Reading Substitutions in a Sigma-24 Minibinder

A lone methionine sits among greasy and charged side chains at a mostly helical site on RNA polymerase subunit sigma-24 from the Parcubacteria group. Every structure and binding outcome here is computed, not measured.

Target sequence, possibly a single domain: MLEGEIDIIELAKKGDQDAFATLYDHYHTPIYRFVVLKVSLRHEAEDLAHEVFLSAWRNLPRFKSRGFPFSSWLYKIARNRVIDYYRTAKPKVDLEDIPQGLTQDDVDHEADLNLDFDLKRVKAAMQTLSPDQQDVLILRYVEDYSPKEISKILKKKEGTIRIIQHRAIKALKEKIS

Starting 75-residue binder: MEEEEEKVLKKALKMVKRYRERRMRRAKRGGGDGSEDSEEEREELLRKVRRYVRKTFITSEEAILYLILAIVYAE

A model of the two together, with the target as the first chain:
């Protein structure tokens, strides 16, 4: 959470562009990380993140926290934009699109990372997860939020967050192994 | 991806893969990979990986996917 965030939000609600730029600078990277793993192409993730903040700017005068953090509202906008993205029918990454012909050899010493192949497999596996599984995985491991913090962001009980986290990891292991 | 990010993530992934291989060898010998010592070793590795990630302010898609891969191997 940004220091002095409540005051900055109130200024931005009144149209203060510098206050909104401060919110953007703080939250853009977490929001970009959140969407980049959910879509097929990097430039589409960049566009979606930008659209999240355009929507946030337009709707900020009506924003009410209702006891939840500002980030919860931003992630809700981001989730909705990802839904809209898939409703407009962009091609999805398929596991069959992963390059074939990468050889296995005894590269465990120096080049045990077949990076391009492994990265494409991880991304495809992430996209097979449920939305809740994706959200919890990203917030827990990429953004390093605690289960308690994620509980407030996603508006789910902490115990539920821990269950979703466990199932997400299990599902990824099955897809990647 | 930045060259420093790539070096840090490759090192973290190599450590996780070595941990996974050692765990699998213990499981084949009938030692069980769910022992308390194995869990402590896993948690220490995950703390190291998270510390590296926080220092680099990872923004590239490739670096984020590396992080996910390292976590999956360690979990």
């Amino acid at each position: 959470m940004l220091e002095g965030e409540i005051d900055i939000i109130e200024l931005a609600k009144k149209g203060d562009q510098d206050a909104f730029a401060t919110l953007y600078d703080h939250y853009h990277t977490p929001i970009y990380r959140f969407v980049v793993l959910k879509v097929s192409l990097r430039h589409e993730a960049e566009d979606l993140a930008h659209e999240v903040f355009l929507s946030a700017w337009r709707n900020l005068p009506r924003f009410k926290s209702r006891g939840f953090p500002f980030s919860s509202w931003l992630y809700k906008i981001a989730r909705n934009r990802v839904i809209d993205y898939y409703r407009t029918a962009k091609p999805k990454v398929d596991l069959e699109d992963i390059p074939q012909g990468l050889t296995q050899d005894d590269v465990d010493h120096e080049a045990d990372l077949n990076l391009d192949f492994d990265l494409k497999r991880v991304k495809a596996a992430m996209q097979t997860l449920s939305p809740d599984q994706q959200d919890v995985l990203i917030l827990r491991y990429v953004e390093d939020y605690s289960p308690k913090e994620i509980s407030k962001i996603l508006k789910k009980k902490e115990g539920t967050i821990r269950i979703i986290q466990h199932r997400a990891i299990k599902a990824l292991k099955e897809k990647i192994s | 991806m930045e060259e420093e990010e790539e070096k840090v993530l490759k090192k973290a992934l190599k450590m996780v893969k070595r941990y996974r291989e050692r765990r699998m060898r213990r499981a084949k010998r009938g030692g069980g990979d769910g022992s308390e010592d194995s869990e402590e070793e896993r948690e220490e590795l995950l703390r190291k990986v998270r510390r590296y990630v926080r220092k680099t302010f990872i923004t590239s898609e490739e670096a984020i996917l590396y992080l996910i891969l390292a976590i999956v191997y360690a979990e």

Each variant is compared with the parent sequence, the best design so far. Target residues are marked as such; all others are the binder's.

1. Problem: The starting binder has no reliable placement on the target. Estimate whether K17->R + E61->T + L67->Y + E75->W improves, impairs or maintains predicted binding. Solution: Likely maintains, so the parent stays. Y67 meets target V142 and W75 meets target I169 and K173, while T61 grazes the site and R17 finds no steady partner. Why these contacts bring no gain is unclear.

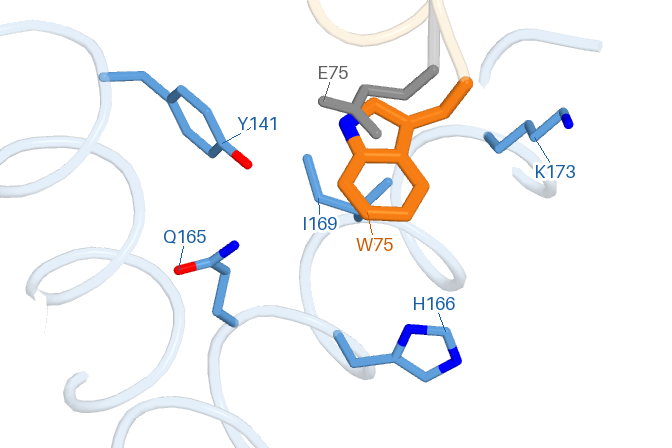
E75->W near target Y141, I169 and K173, with the old side chain gray, the new one orange and target residues blue. Here and below, any dashes link polar atoms that lie close in one sampled model; only those that persist from model to model count as bonds in the text.

2. Problem: With the parent still unplaced, is predicted binding better after L13->R + V72->F, or not? Solution: Not. It's worse, and the variant is dropped. It too lacks a reliable placement, leaving no contacts to explain the decline.

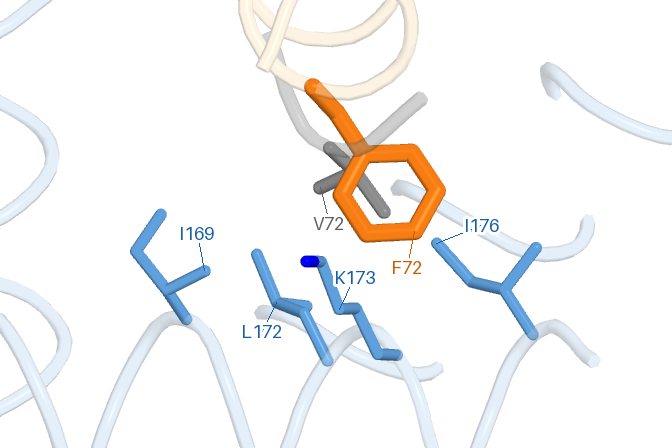
V72->F near target I169, L172, K173 and I176.

3. Problem: Is K10->R + I64->L likely to make the unplaced binder stickier toward the target? Solution: Yes, likely stickier, and this becomes the parent. L64, in helix 3, rests against target R33 and L37, while R10 has no steady partner. Leucine's shape may suit this patch, but neither substitution is tested alone.

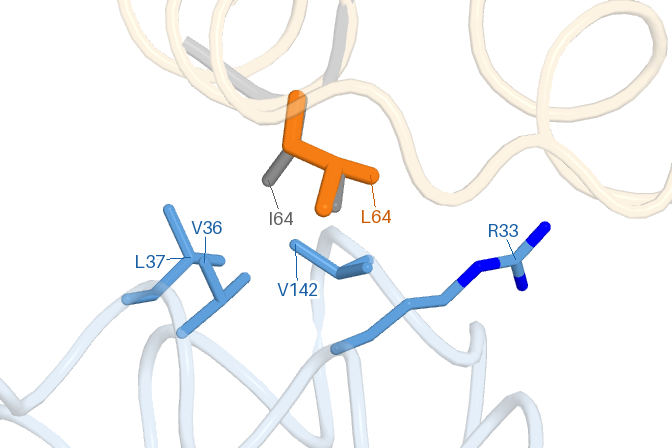
I64->L near target R33, V36, L37 and V142.

4. Problem: R54 in helix 2 grazes target R33, E143 and D144; Y66 lies against target L115 and L119. Is R54->D + Y66->R expected to keep, gain or lose binding? Solution: Likely to lose binding, so the parent stays. The model cannot place this variant confidently. Aspartate near acidic residues and arginine against leucines are both plausible mismatches.

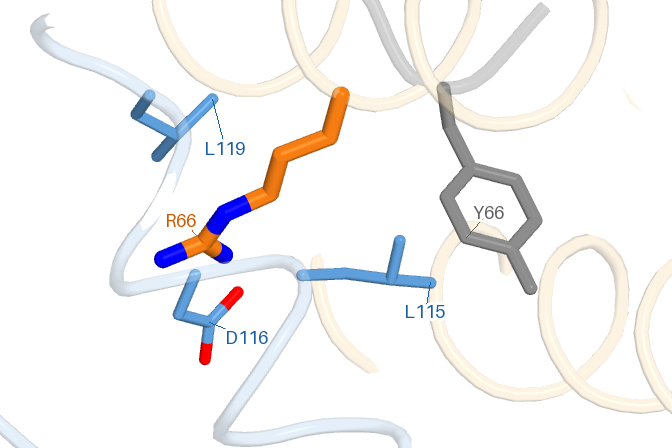
Y66->R near target L115, D116 and L119.

5. Problem: K14 has no steady partner, loop residue T59 touches target Y32, L65 touches target L37, V122 and K123, and I71 touches target Y141. Describe the predicted binding consequence of K14->R + T59->L + L65->I + I71->V. Solution: Decline. It is steep, and the parent stays. No dependable pose remains to show which substitution is responsible.

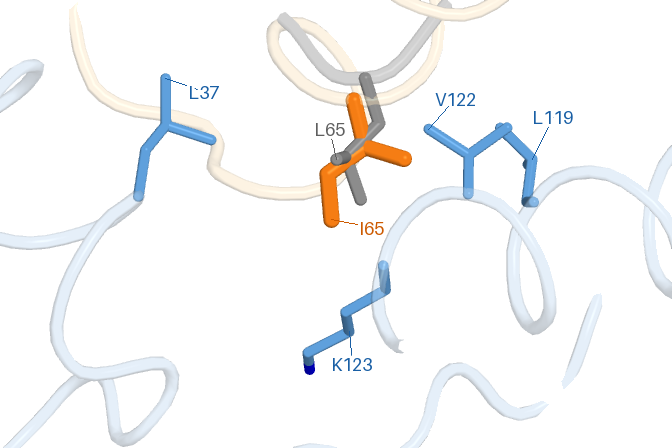
L65->I near target L37, L119, V122 and K123.

6. Problem: E61 touches target V36 and forms salt bridges with target R42 and K123; L69 contacts target D118, V122 and I176. Estimate how E61->L + L69->A affects predicted binding. Solution: Likely impairs it, so the parent stays. The binder shifts, with L61 on target V36 and S40, and A69 on target F117 and V122. Alanine may be too small to fill leucine's space, although the salt bridges also disappear.

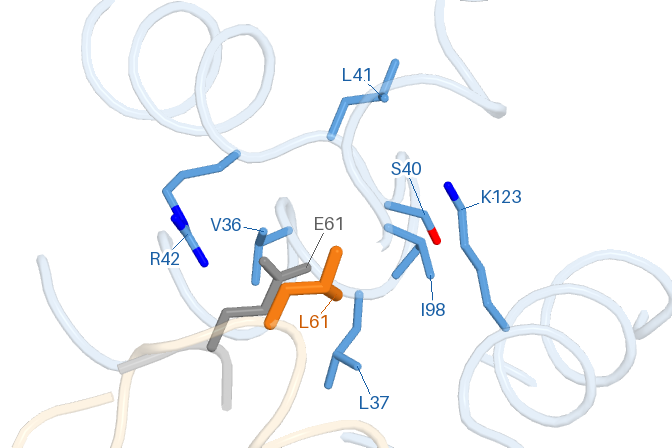
E61->L near target V36, S40, R42 and K123.

7. Problem: Loop residue I58 makes a backbone hydrogen bond to target R33, L69 reaches target V122 and I176, and I71 touches target Y141. Is predicted binding better after I58->Q + L69->N + I71->Y, or not? Solution: Not. It's far worse and is discarded, with no reliable placement. Polar asparagine may suit its greasy neighbors poorly, or tyrosine may crowd its position.

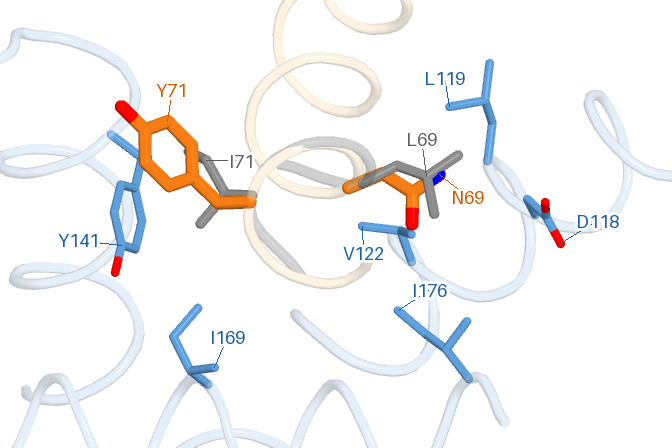
L69->N + I71->Y near target V122, Y141, I169 and I176.

8. Problem: I58 bonds to target R33, L65 lies on target L37, V122 and K123, and I71 meets target Y141. Is I58->P + L65->I + I71->V likely to make the binder stickier? Solution: Yes, likely stickier, and all three carry forward. P58 keeps the backbone bond, I65 adds target L119, and V71 adds target I169. Proline may stiffen the loop. The last two substitutions also appear in variant 5, suggesting that its trouble involves K14->R or T59->L.

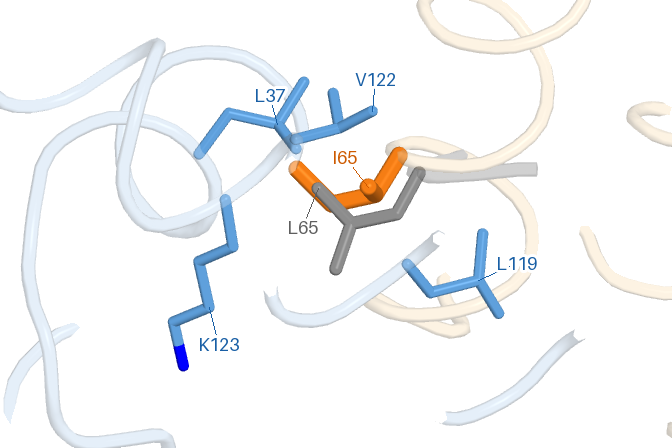
L65->I near target L37, L119, V122 and K123.

9. Problem: R54 presses against like-charged target R33 and hydrogen-bonds to the backbone of target V142 and E143; V72 touches target L172, K173 and I176. Is R54->N + V72->I expected to keep, gain or lose binding? Solution: Likely to keep it, and the parent stays. N54 still contacts target R33 and V142, while I72 loses target I176. Relief from repulsion may offset the lost contacts.

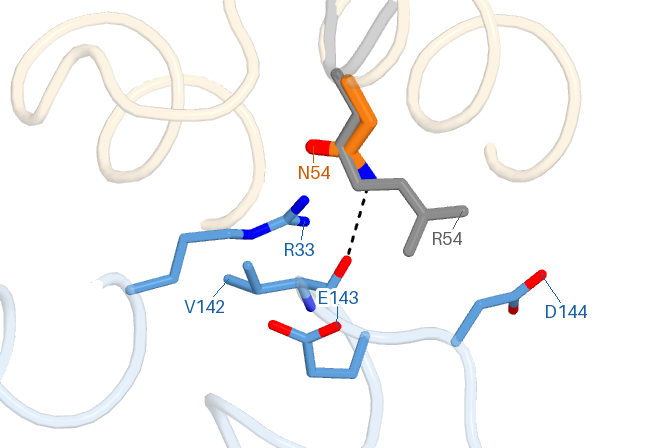
R54->N near target R33, V142, E143 and D144.

10. Problem: R54 has those same partners, and I65 contacts target L37, L119, V122 and K123. Give the predicted binding consequence of R54->N + I65->L. Solution: None. The parent stays. N54 hydrogen-bonds to target R33 and V142. L65 loses target L119 and V122, but E62 picks up the former and E61 pairs with target R42, perhaps compensating.

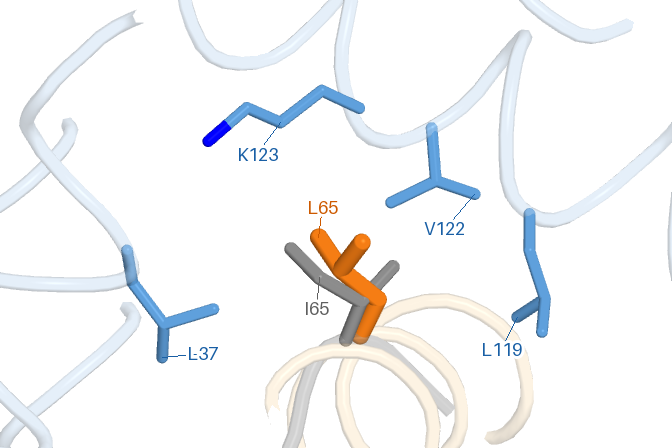
I65->L near target L37, L119, V122 and K123.

11. Problem: L13 grazes target L115, R47 grazes target D144, and R50 touches target Y141 and forms a salt bridge with target D144. Estimate whether L13->F + R47->V + R50->F improves, impairs or maintains predicted binding. Solution: Likely impairs, so the parent stays. F13 and V47 find no steady partners, and F50 retains only target Y141. Removing both arginines beside an aspartate is a plausible cause.

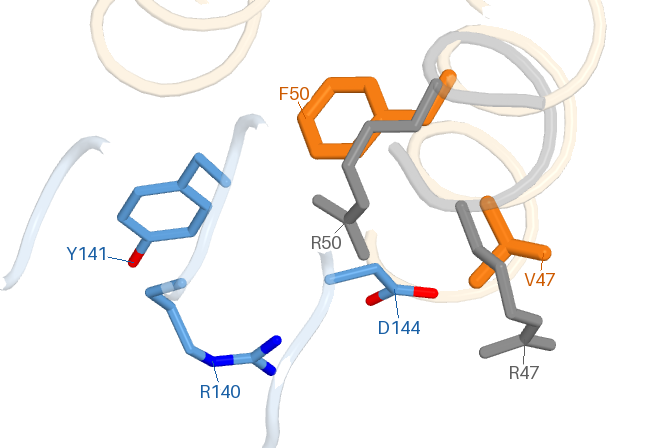
R50->F + R47->V near target R140, Y141 and D144.

12. Problem: R54 adjoins target R33, and F57 has no steady partner. E61 touches target V36 and pairs with target K123; I68 contacts target V122, L137 and V142. Is predicted binding better after R54->H + F57->Y + E61->L + I68->L, or not? Solution: Better, yes, and this becomes the parent. H54 keeps target R33 and V142 without arginine's full charge, L61 covers target V36 and S40, L68 reaches target M126, and Y57 stays unengaged. In helix 1, R10 and K17 gain salt bridges to target D116 and D118. Credit cannot be divided, but the presence of L61 points toward A69 as variant 6's weakness.

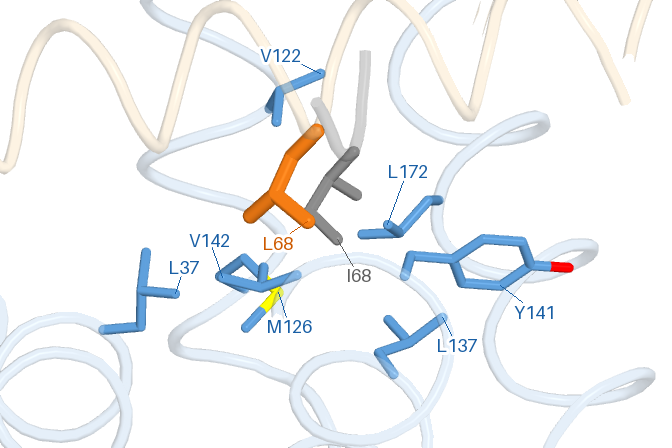
I68->L near target V122, M126, L137 and V142.

13. Problem: E6 has no steady partner, H54 contacts target R33 and V142, and V72 touches target L172, K173 and I176. Is E6->R + H54->N + V72->I likely to make the binder stickier? Solution: No, likely less sticky, so the parent stays. R6 pairs with target D112 and D116, but R10 loses target D116 and L115, N54 only brushes its partners, and I72 misses target I176. Since N54 and I72 are tolerated in variant 9, R6 may be displacing R10, or histidine may simply fit better here.

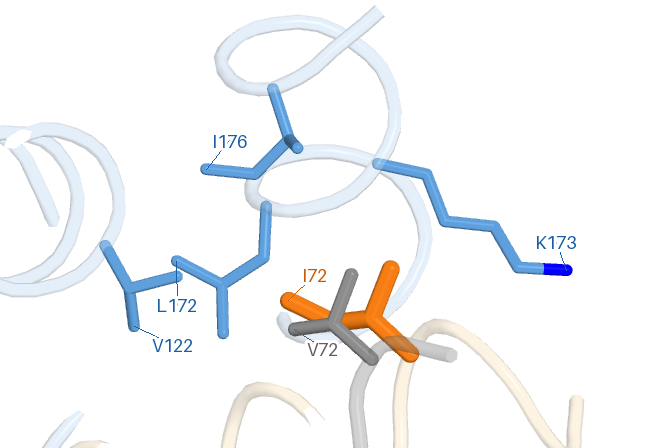
V72->I near target V122, L172, K173 and I176.

14. Problem: H54, P58 and L64 all contact target R33, L64 also meets target L37, and V72 lies on target L172, K173 and I176. Is H54->Y + P58->Q + L64->V + V72->R expected to keep, gain or lose binding? Solution: Likely to lose binding, heavily, and the parent stays. No trustworthy pose emerges. Arginine beside a lysine and greasy residues is one suspect; a shorter side chain at 64 is another.

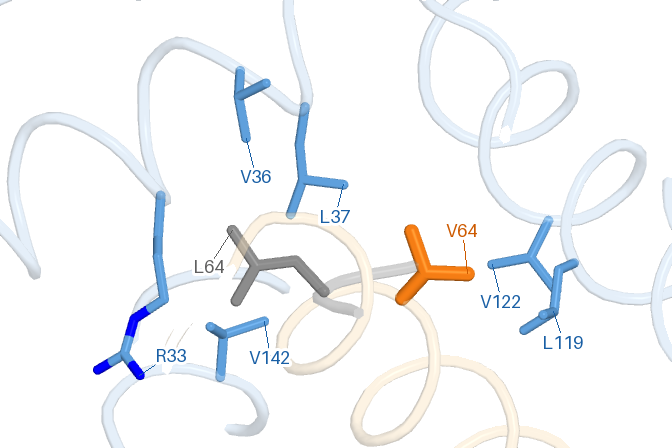
L64->V near target R33, V36, L37 and V142.

15. Problem: L64 rests on target R33 and L37, and L67 on target V142. Describe the predicted binding consequence of L64->G + L67->Q. Solution: Decline. It is large, and the parent stays. The binder shifts: G64 only skims target L37 and V142, Q67 keeps target V142, and helix 1 loses contacts with target A111, L115 and D116. Glycine probably leaves a gap and loosens helix 3, while glutamine offers less greasy surface.

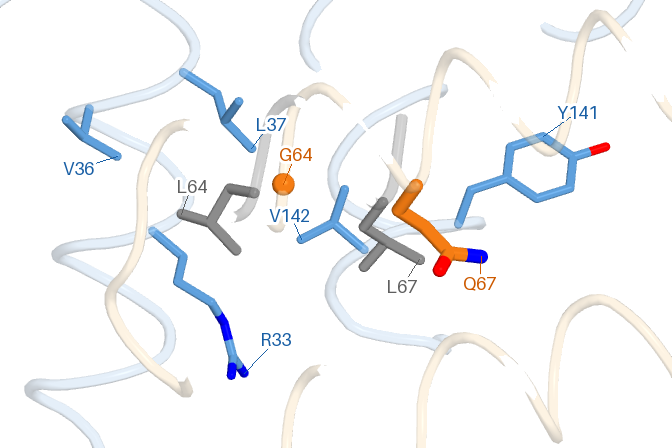
L64->G + L67->Q near target R33, L37, Y141 and V142.

The best design is variant 12, which also carries the substitutions of variants 3 and 8. It has a confidently modelled interface and far better predicted binding than the start.

Final sequence: MEEEEEKVLRKALKMVKRYRERRMRRAKRGGGDGSEDSEEEREELLRKVRRYVHKTYPTSLEALIYLLLAVVYAE

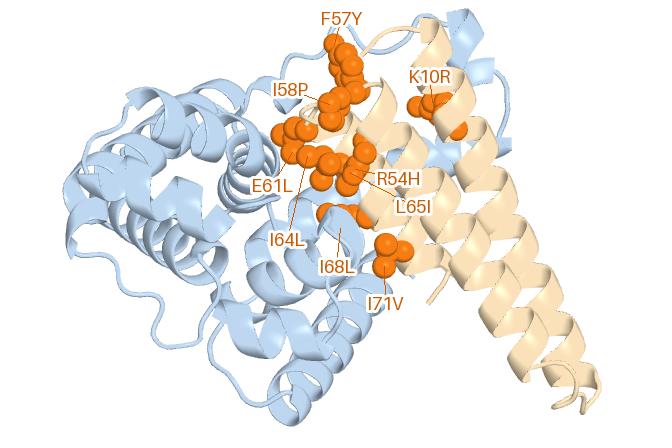
The final complex, with the target pale blue, the binder pale orange and side chains that differ from the start as orange spheres.

The predictions favor a greasy face on helix 3: L61 on target V36, L64 on target L37, isoleucine or leucine at 65, Y66 on target L119, L67 on target V142, L68 on target M126, L69 on target V122, V71 on target Y141 and V72 on target I176. Around it, they favor positive side chains at 10, 14, 17 and 50, facing target D116, D112, D118 and D144 respectively, with H54 and P58 beside target R33. They disfavor shrinking 64 or 69, making that face more polar, and removing the arginines near target D144, though each warning rests on combined substitutions.